Biochemist: The target is Immunity protein 8 of a polymorphic toxin system, from Pseudomonadota.

Target sequence: MNLHLCIGLTDKLGSDNFELYVCTPEWLNKAIWEPRWGRHLLIVREYDLLLIEEFIRSYIEKCDGQDWNAIVAKLARMFAWEFEDYQA

Starting nanobody, with each chain numbered sequentially: QVQLVESGGGLVQAGASLRLSCAASGSTFGIFTISMGWYRQAPGKQRELVAAIGIGDDITNYADSVKGRFTISRDRAKNMVYLQMNSLKPEDTAVYYCNFRILSSGRLEDSWGQGTQVTVSS

Backbone model:
């Protein structure tokens, strides 16, 4: 179960796009036959929608910083940011 | 509240192509989208799935009646979904609805667009 997340500081300035890939150990055991990096995964025992939503929102609320770039640096540790690998 | 806005519908001859677009507008802050898709409803019929696309893996699902003729795609950077409709038939005449399936309050909910009319004349 994969999610598209819109996250930003204010509605007036818009938001950035992120993705998160939610899976179970059972799904991983069936799906993964070759090595792959485990970036931007949320591993859950079962697809408990309320718990998943609350866990994600709780993490977003903890991502603070002096400016948007500092906040995004924390978000991008867990979420696949749309500008990941972009060079200014 | 997510607002979905469809565009690209119209009246065309059989065998023609159309491209439908759907954009999320309004406040999308805090919206968790699981899948995007297109449904259609012809007069006197129930709304039916045409195509759906998954987030991240981009796994597609098509109604049998449109396989090989229609292609769903999305632009992750713009939070948009598209339906390329080729080799249109009169049977494709319907109102086409954009759908985002979202996670909200611990439940999966469908958000719908207003719909765009596609009419295919013989």
């Amino acid at each position: 179960m994969n999610l598209h997340l819109c996250i930003g500081l204010t509605d007036k300035l818009g938001s950035d796009n992120f993705e998160l890939y939610v899976c179970t150990p059972e799904w991983l055991n069936k799906a993964i036959w070759e090595p792959r990096w485990g970036r931007h995964l949320l591993i859950v025992r079962e697809y408990d929608l309320l718990l998943i939503e609350e866990f994600i929102r709780s993490y977003i609320e903890k991502c603070d910083g002096q400016d948007w770039n500092a906040i995004v640096a924390k978000l991008a540790r867990m979420f696949a940011w749309e500008f990941e690998d972009y060079q200014a | 509240q997510v607002q979905l806005v469809e565009s690209g519908g119209g009246l065309v001859q059989a065998g023609a192509s159309l491209r439908l677009s759907c954009a999320a507008s309004g406040s999308t802050f805090g919206i968790f989208t699981i899948s995007m898709g297109w449904y259609r409803q012809a007069p006197g019929k129930q709304r039916e799935l045409v195509a759906a696309i998954g987030i991240g893996d981009d796994i597609t699902n098509y109604a049998d009646s449109v396989k090989g003729r229609f292609t769903i795609s999305r632009d992750r950077a713009k939070n948009m979904v598209y339906l390329q409709m080729n080799s249109l038939k009169p049977e494709d005449t319907a109102v086409y609805y954009c759908n985002f399936r979202i996670l909200s309050s611990g439940r999966l909910e469908d958000s719908w667009g207003q719909g765009t009319q596609v009419t295919v004349s013989s």

Structural biologist: All structures here are computed rather than measured, as is every verdict on whether an edit strengthens, weakens or preserves binding.

Biochemist: Take D57E+L103Q. What do the original residues touch?

Structural biologist: The binder's D57, in CDR2, grazes target N2, and L103, in CDR3, rests against target L49 and E53. The variant ranks far lower than the start, with no reliable pose. A polar amide may suit that leucine contact poorly, though either edit could be responsible.

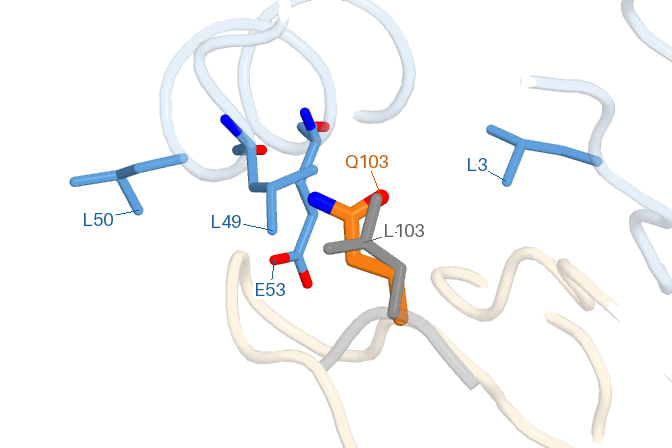
L103Q overlaid on the earlier pose near target L49 and E53, with the old side chain gray, the new one orange and target residues blue. The close-ups each come from a single predicted structure, whose polar contacts are dashed; some don't hold up in repeat predictions, and the text doesn't count them.

Biochemist: What about G56D+G106N?

Structural biologist: G56 in CDR2 brushes target N2, E19 and Y21, while G106 in CDR3 makes a backbone hydrogen bond to target E53. This comes out far behind in the prediction, without a dependable placement. Either glycine may leave little room for a side chain, and aspartate could repel target E19.

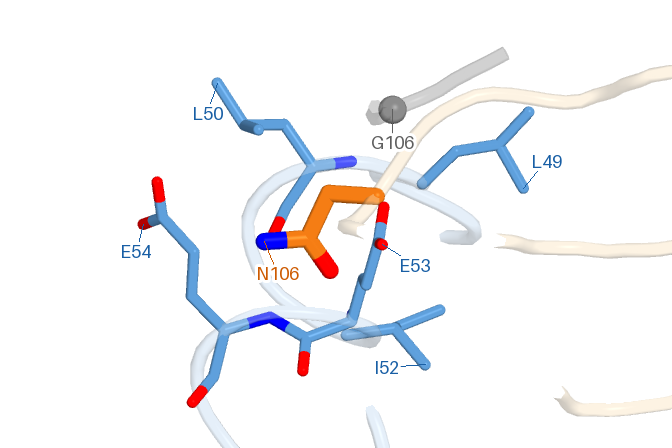
G106N overlaid on the earlier pose, near target L49, L50 and E53.

Biochemist: And I55Y+R107W?

Structural biologist: I55 in CDR2 lies against target N2, L3, H4 and E19, its backbone bonding to N2. R107 in CDR3 has no consistent contact. The pair is predicted to be very damaging, leaving the binding mode uncertain. Tyrosine may be too large for the isoleucine's place.

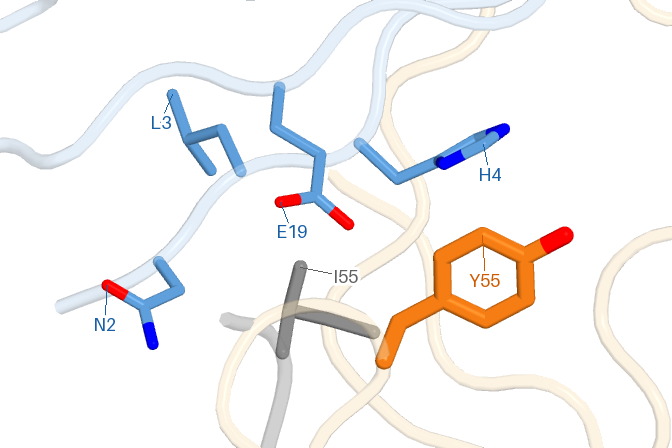
I55Y with target N2, L3, H4 and E19.

Biochemist: How does F32M+S105Y fare?

Structural biologist: F32 in CDR1 nestles between target strand residue L5 and helix residues E53, I56, R57 and I60. The backbone of S105, in CDR3, bonds to target E53. The variant ranks about level, so the start remains the best design so far. Methionine keeps those contacts except I60, and tyrosine keeps the bond. A flexible hydrophobic chain can apparently stand in for the ring.

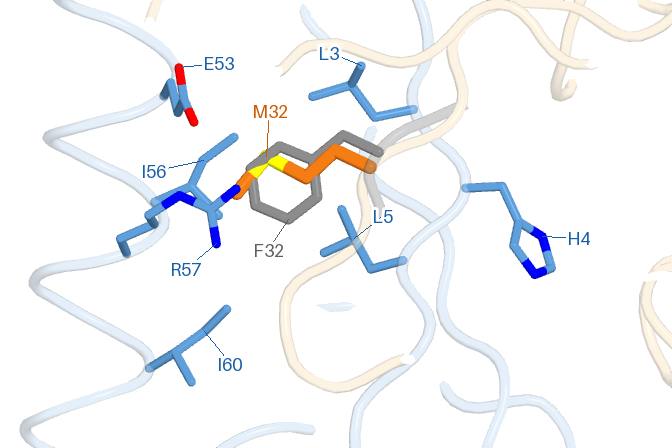
F32M among target L5, E53, I56, R57 and I60.

Biochemist: What happens with S27G+D57R?

Structural biologist: S27 in CDR1 has no regular partner on the target, and D57 only skims target N2. Both edits are predicted to be tolerated, with no gain, so neither is kept. Glycine stays out of contact and arginine still skims N2, suggesting that charge matters little at binder position 57.

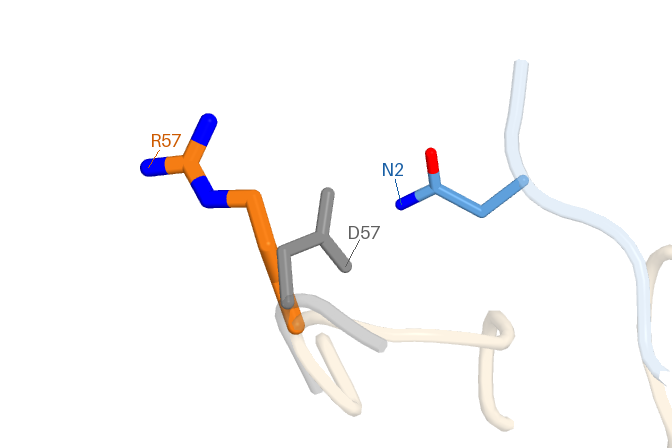
D57R beside target N2.

Biochemist: And T33N+I55S?

Structural biologist: T33 in CDR1 pairs backbone to backbone with target H4, and I55 covers target N2, L3, H4 and E19. The variant ranks much lower and has no trustworthy pose. Serine would give up much of the isoleucine's packing, and asparagine favors strand geometry less than threonine does. Either could contribute.

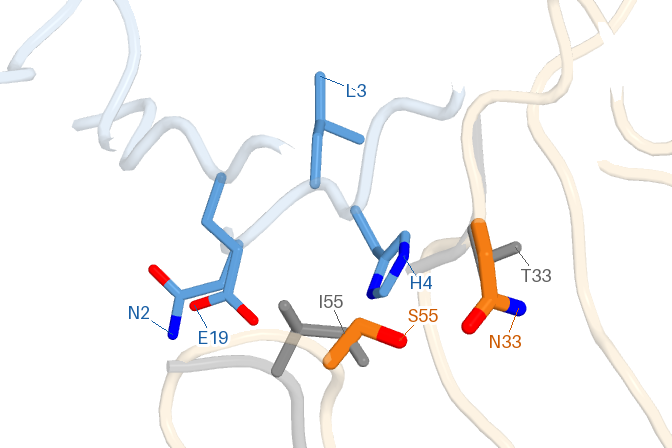
I55S and T33N near target N2, L3, H4 and E19.

Biochemist: What does T28I+I34H do?

Structural biologist: Both are in CDR1, where T28 leans on target C6 and I34 on target L3. The variant comes out ahead in the prediction and becomes the best design so far. I28 only grazes C6, H34 packs against target M1, and the binder's L108 loosens its contact with target L49. Reaching the target's first residue may help, but the contacts don't clearly explain the gain.

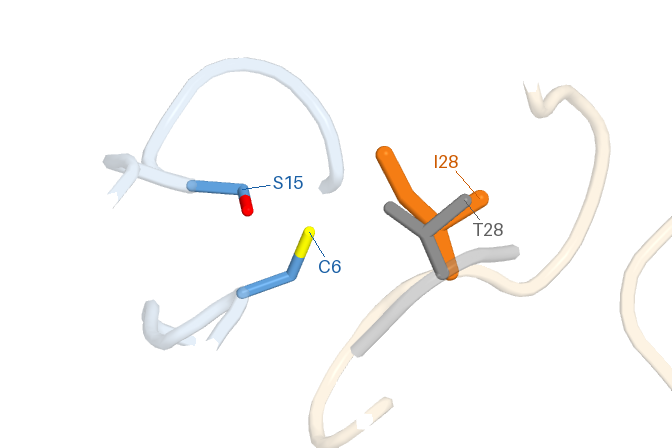
T28I near target C6 and S15.

Biochemist: On that design, what about T33Y+L103R?

Structural biologist: T33 has its backbone pairing with target H4, and L103 now touches target L3 as well as L49 and E53. The prediction puts this far behind, with no settled pose. Even with E53 nearby, arginine may fit badly between two target leucines, or tyrosine may crowd the strand.

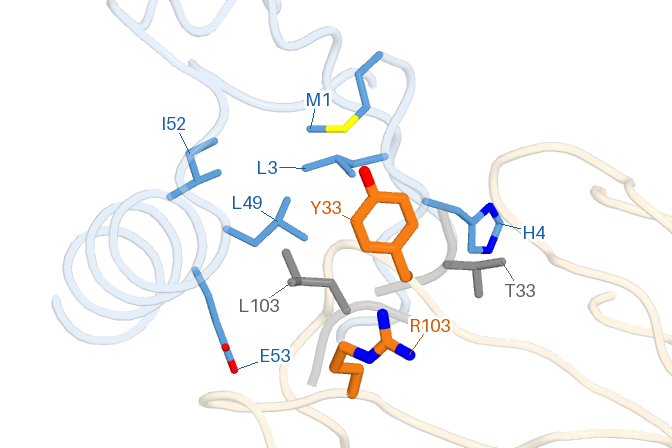
L103R and T33Y with target L3, H4, L49 and E53.

Biochemist: And G106M+R107V?

Structural biologist: G106 bonds through its backbone to target E53, and R107 now brushes target L49. These edits are predicted to be severely damaging, and the binder cannot be placed reliably. As with G106N, the loop may need glycine's small size or flexibility, though valine's part is unknown.

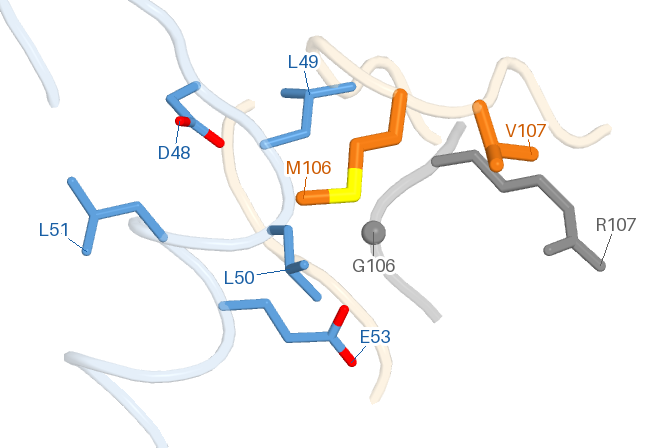
G106M and R107V overlaid on the earlier pose, near target L49, L50 and E53.

Biochemist: How about F29V+R101K?

Structural biologist: F29 in CDR1 lies on target G8 and L9, while R101 in CDR3 makes no lasting contact. The pair is predicted to be advantageous, and both edits are carried forward. Valine retains only G8, and lysine stays clear of the target. A large ring seems unnecessary here, but the contacts don't show why the variant improves.

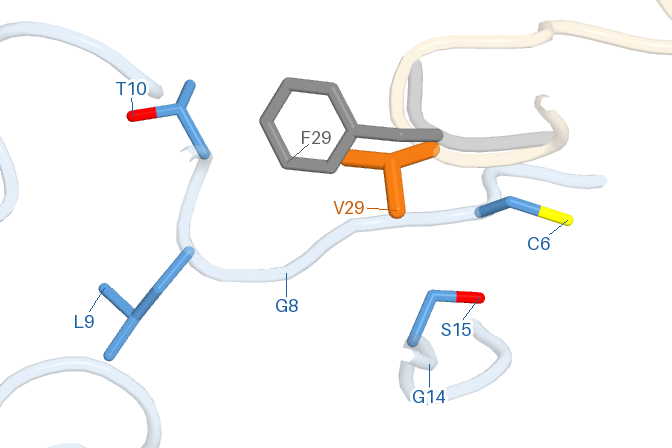
F29V near target G8, L9 and T10.

Biochemist: What comes of T33I+L108F?

Structural biologist: T33 pairs with the backbone of target H4, and L108 in CDR3 just reaches target L49. The ranking is essentially unchanged, so these edits are left out. Isoleucine preserves the pairing and also packs on H4, while phenylalanine meets target M1 and L49. The binder's H34, R76 and N79 gain hydrogen bonds to target N2, N17 and H4 respectively, although N79 loses its packing. More contacts need not mean stronger predicted binding. Isoleucine may be accepted because it is beta-branched, like threonine and unlike asparagine or tyrosine.

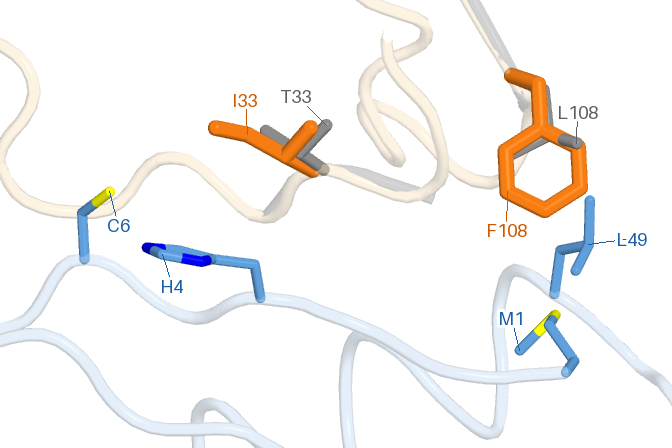
T33I and L108F with target M1, H4 and L49.

Biochemist: And G30E+H34V?

Structural biologist: The backbone of G30, in CDR1, bonds to target C6 and R57, and H34 rests on target M1. This ranks lower than the best design so far. Glutamate forms a salt bridge with R57 and touches target I60, but both backbone bonds disappear. Valine contacts target M1 and L3, the binder's V29 gains a backbone bond to target G8, and L108 packs on target L49 again. The gains probably fail to repay the lost glycine bonds, though losing histidine may also cost something.

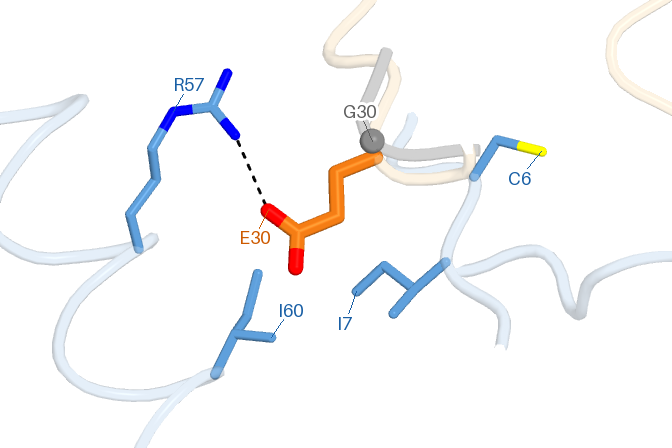
G30E near target C6, R57 and I60.

Biochemist: What about G30A+S105I?

Structural biologist: G30 supplies those bonds to target C6 and R57, and S105 its backbone bond to target E53. The variant falls far behind in the prediction. Isoleucine keeps the E53 bond, but alanine loses glycine's bonds and merely brushes target C6, I7, R57 and I60. The binder's V29 shifts to bond with target G8 and pack on T10, while I55 slips off target E19 and L103 off target L3. Even a methyl group at position 30 may displace the loop, although S105I could share the blame.

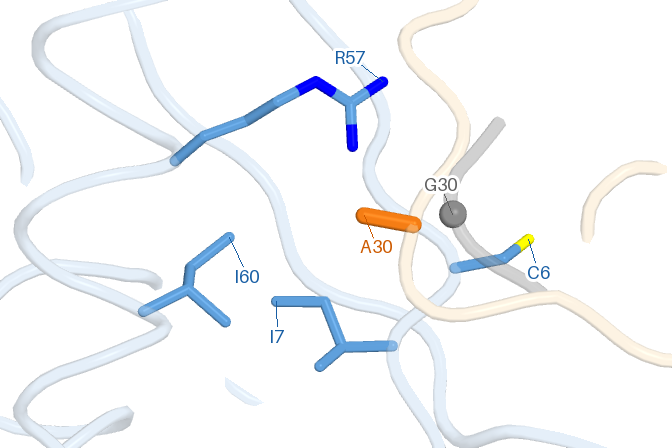
G30A near target C6, I7, R57 and I60.

Biochemist: How does G106W+L108W do?

Structural biologist: G106 holds target E53 through its backbone, and L108 lightly touches target L49. It ranks far lower, and no convincing pose emerges. Since phenylalanine is tolerated at 108, replacing the glycine is the likelier problem.

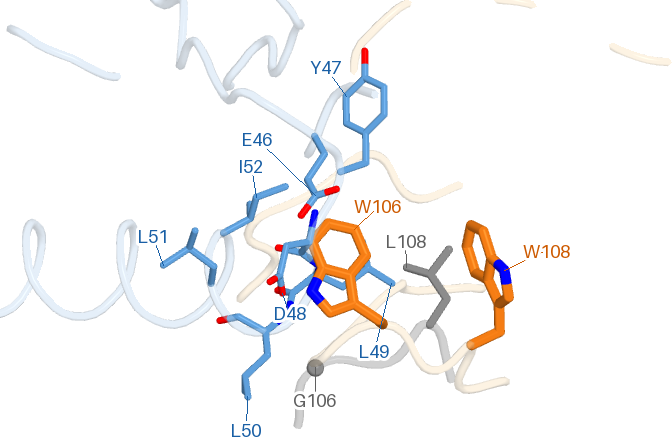
G106W and L108W overlaid on the earlier pose, near target Y47, L49 and L50.

Biochemist: And F32Y+G106R?

Structural biologist: F32 sits among target L5, E53, I56, R57 and I60, and G106 bonds to E53. Heavy damage is predicted, with the pose unresolved. Tyrosine might bury a hydroxyl unfavorably, but every variant replacing G106 fares badly, so this says little about F32Y alone.

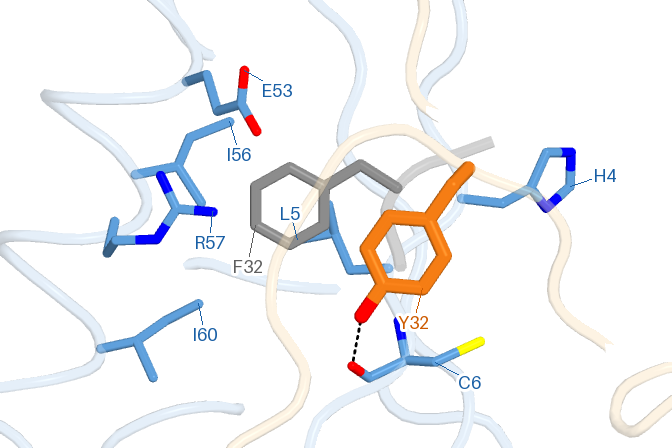
F32Y among target L5, E53, I56, R57 and I60.

Biochemist: What about G30E+L103Y?

Structural biologist: G30 bonds to target C6 and R57, and L103 fits against target L3, L49 and E53. This comes out far behind in the prediction, with no credible pose. G30E retains a pose when paired with H34V, so tyrosine's bulk may be an added problem.

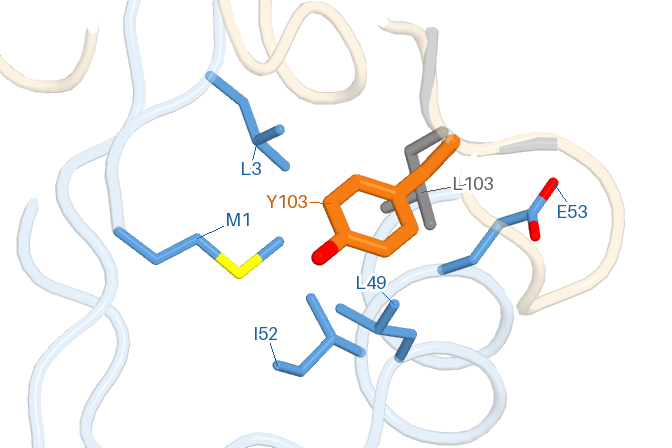
L103Y overlaid on the earlier pose, near target L3, L49 and E53.

Biochemist: And I28L+L103F?

Structural biologist: I28 grazes target C6 and S15, while L103 contacts target L3, L49 and E53. The variant ranks much lower and lacks a reliable placement. I28L is a modest change at a light contact, so phenylalanine is the stronger suspect. Position 103 seems to need leucine's shape as well as its hydrophobicity.

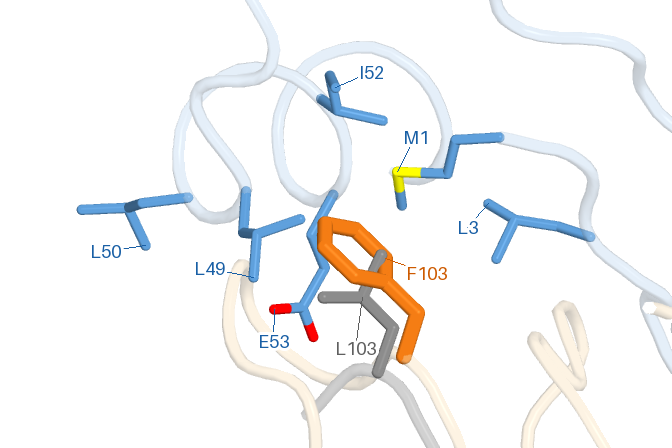
L103F overlaid on the earlier pose, near target L3, L49 and E53.

Biochemist: What happens with S27R+I59Y?

Structural biologist: Neither S27 in CDR1 nor I59 in CDR2 touches the target consistently. Together the edits are predicted to be advantageous, making this the best design so far. The new side chains also lack stable target contacts, so the interface offers no direct explanation.

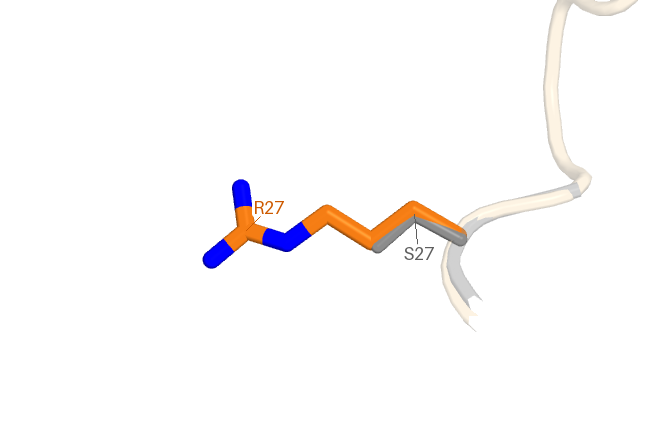
S27R, with no target residue close enough to be drawn.

Biochemist: Which design is best overall?

Structural biologist: That one, carrying S27R+T28I+F29V+I34H+I59Y+R101K. It ranks far higher than the start and has a confidently predicted interface.

Final sequence: QVQLVESGGGLVQAGASLRLSCAASGRIVGIFTHSMGWYRQAPGKQRELVAAIGIGDDYTNYADSVKGRFTISRDRAKNMVYLQMNSLKPEDTAVYYCNFKILSSGRLEDSWGQGTQVTVSS

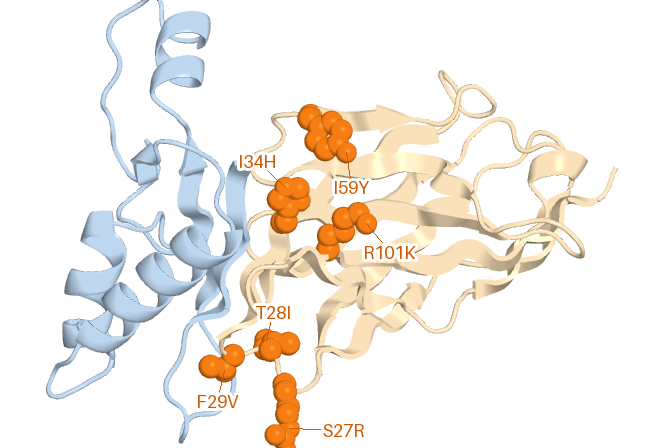
The final complex, with the target pale blue, the binder pale orange and side chains that differ from the start as orange spheres.

Biochemist: So what does this target want from a binder?

Structural biologist: The predictions favor backbone pairing along the target's first strand, with binder G30 and I31 bonding to target C6, and T33 to target H4. They favor glycine at binder position 30, a hydrophobic phenylalanine or methionine at 32 between strand and helix, and a beta-branched residue at 33.

On one side, the binder's I55 covers target N2 to H4 and E19, and D58 bonds to N2. The framework helps too: R74 forms a salt bridge with target E19, A77 bonds to target N17, and N79 packs on target H4. On the other side, the predictions favor leucine at 103 against target L3, L49 and E53, and glycine at 106, whose backbone joins that of S105 in holding E53.

They disfavor side chains at 30 and 106, polar or aromatic replacements at 103, and serine or tyrosine at 55. Because edits come in pairs, these assignments remain inferences. The predicted gains all come from edits at the rim of the interface or outside it, with that core left intact.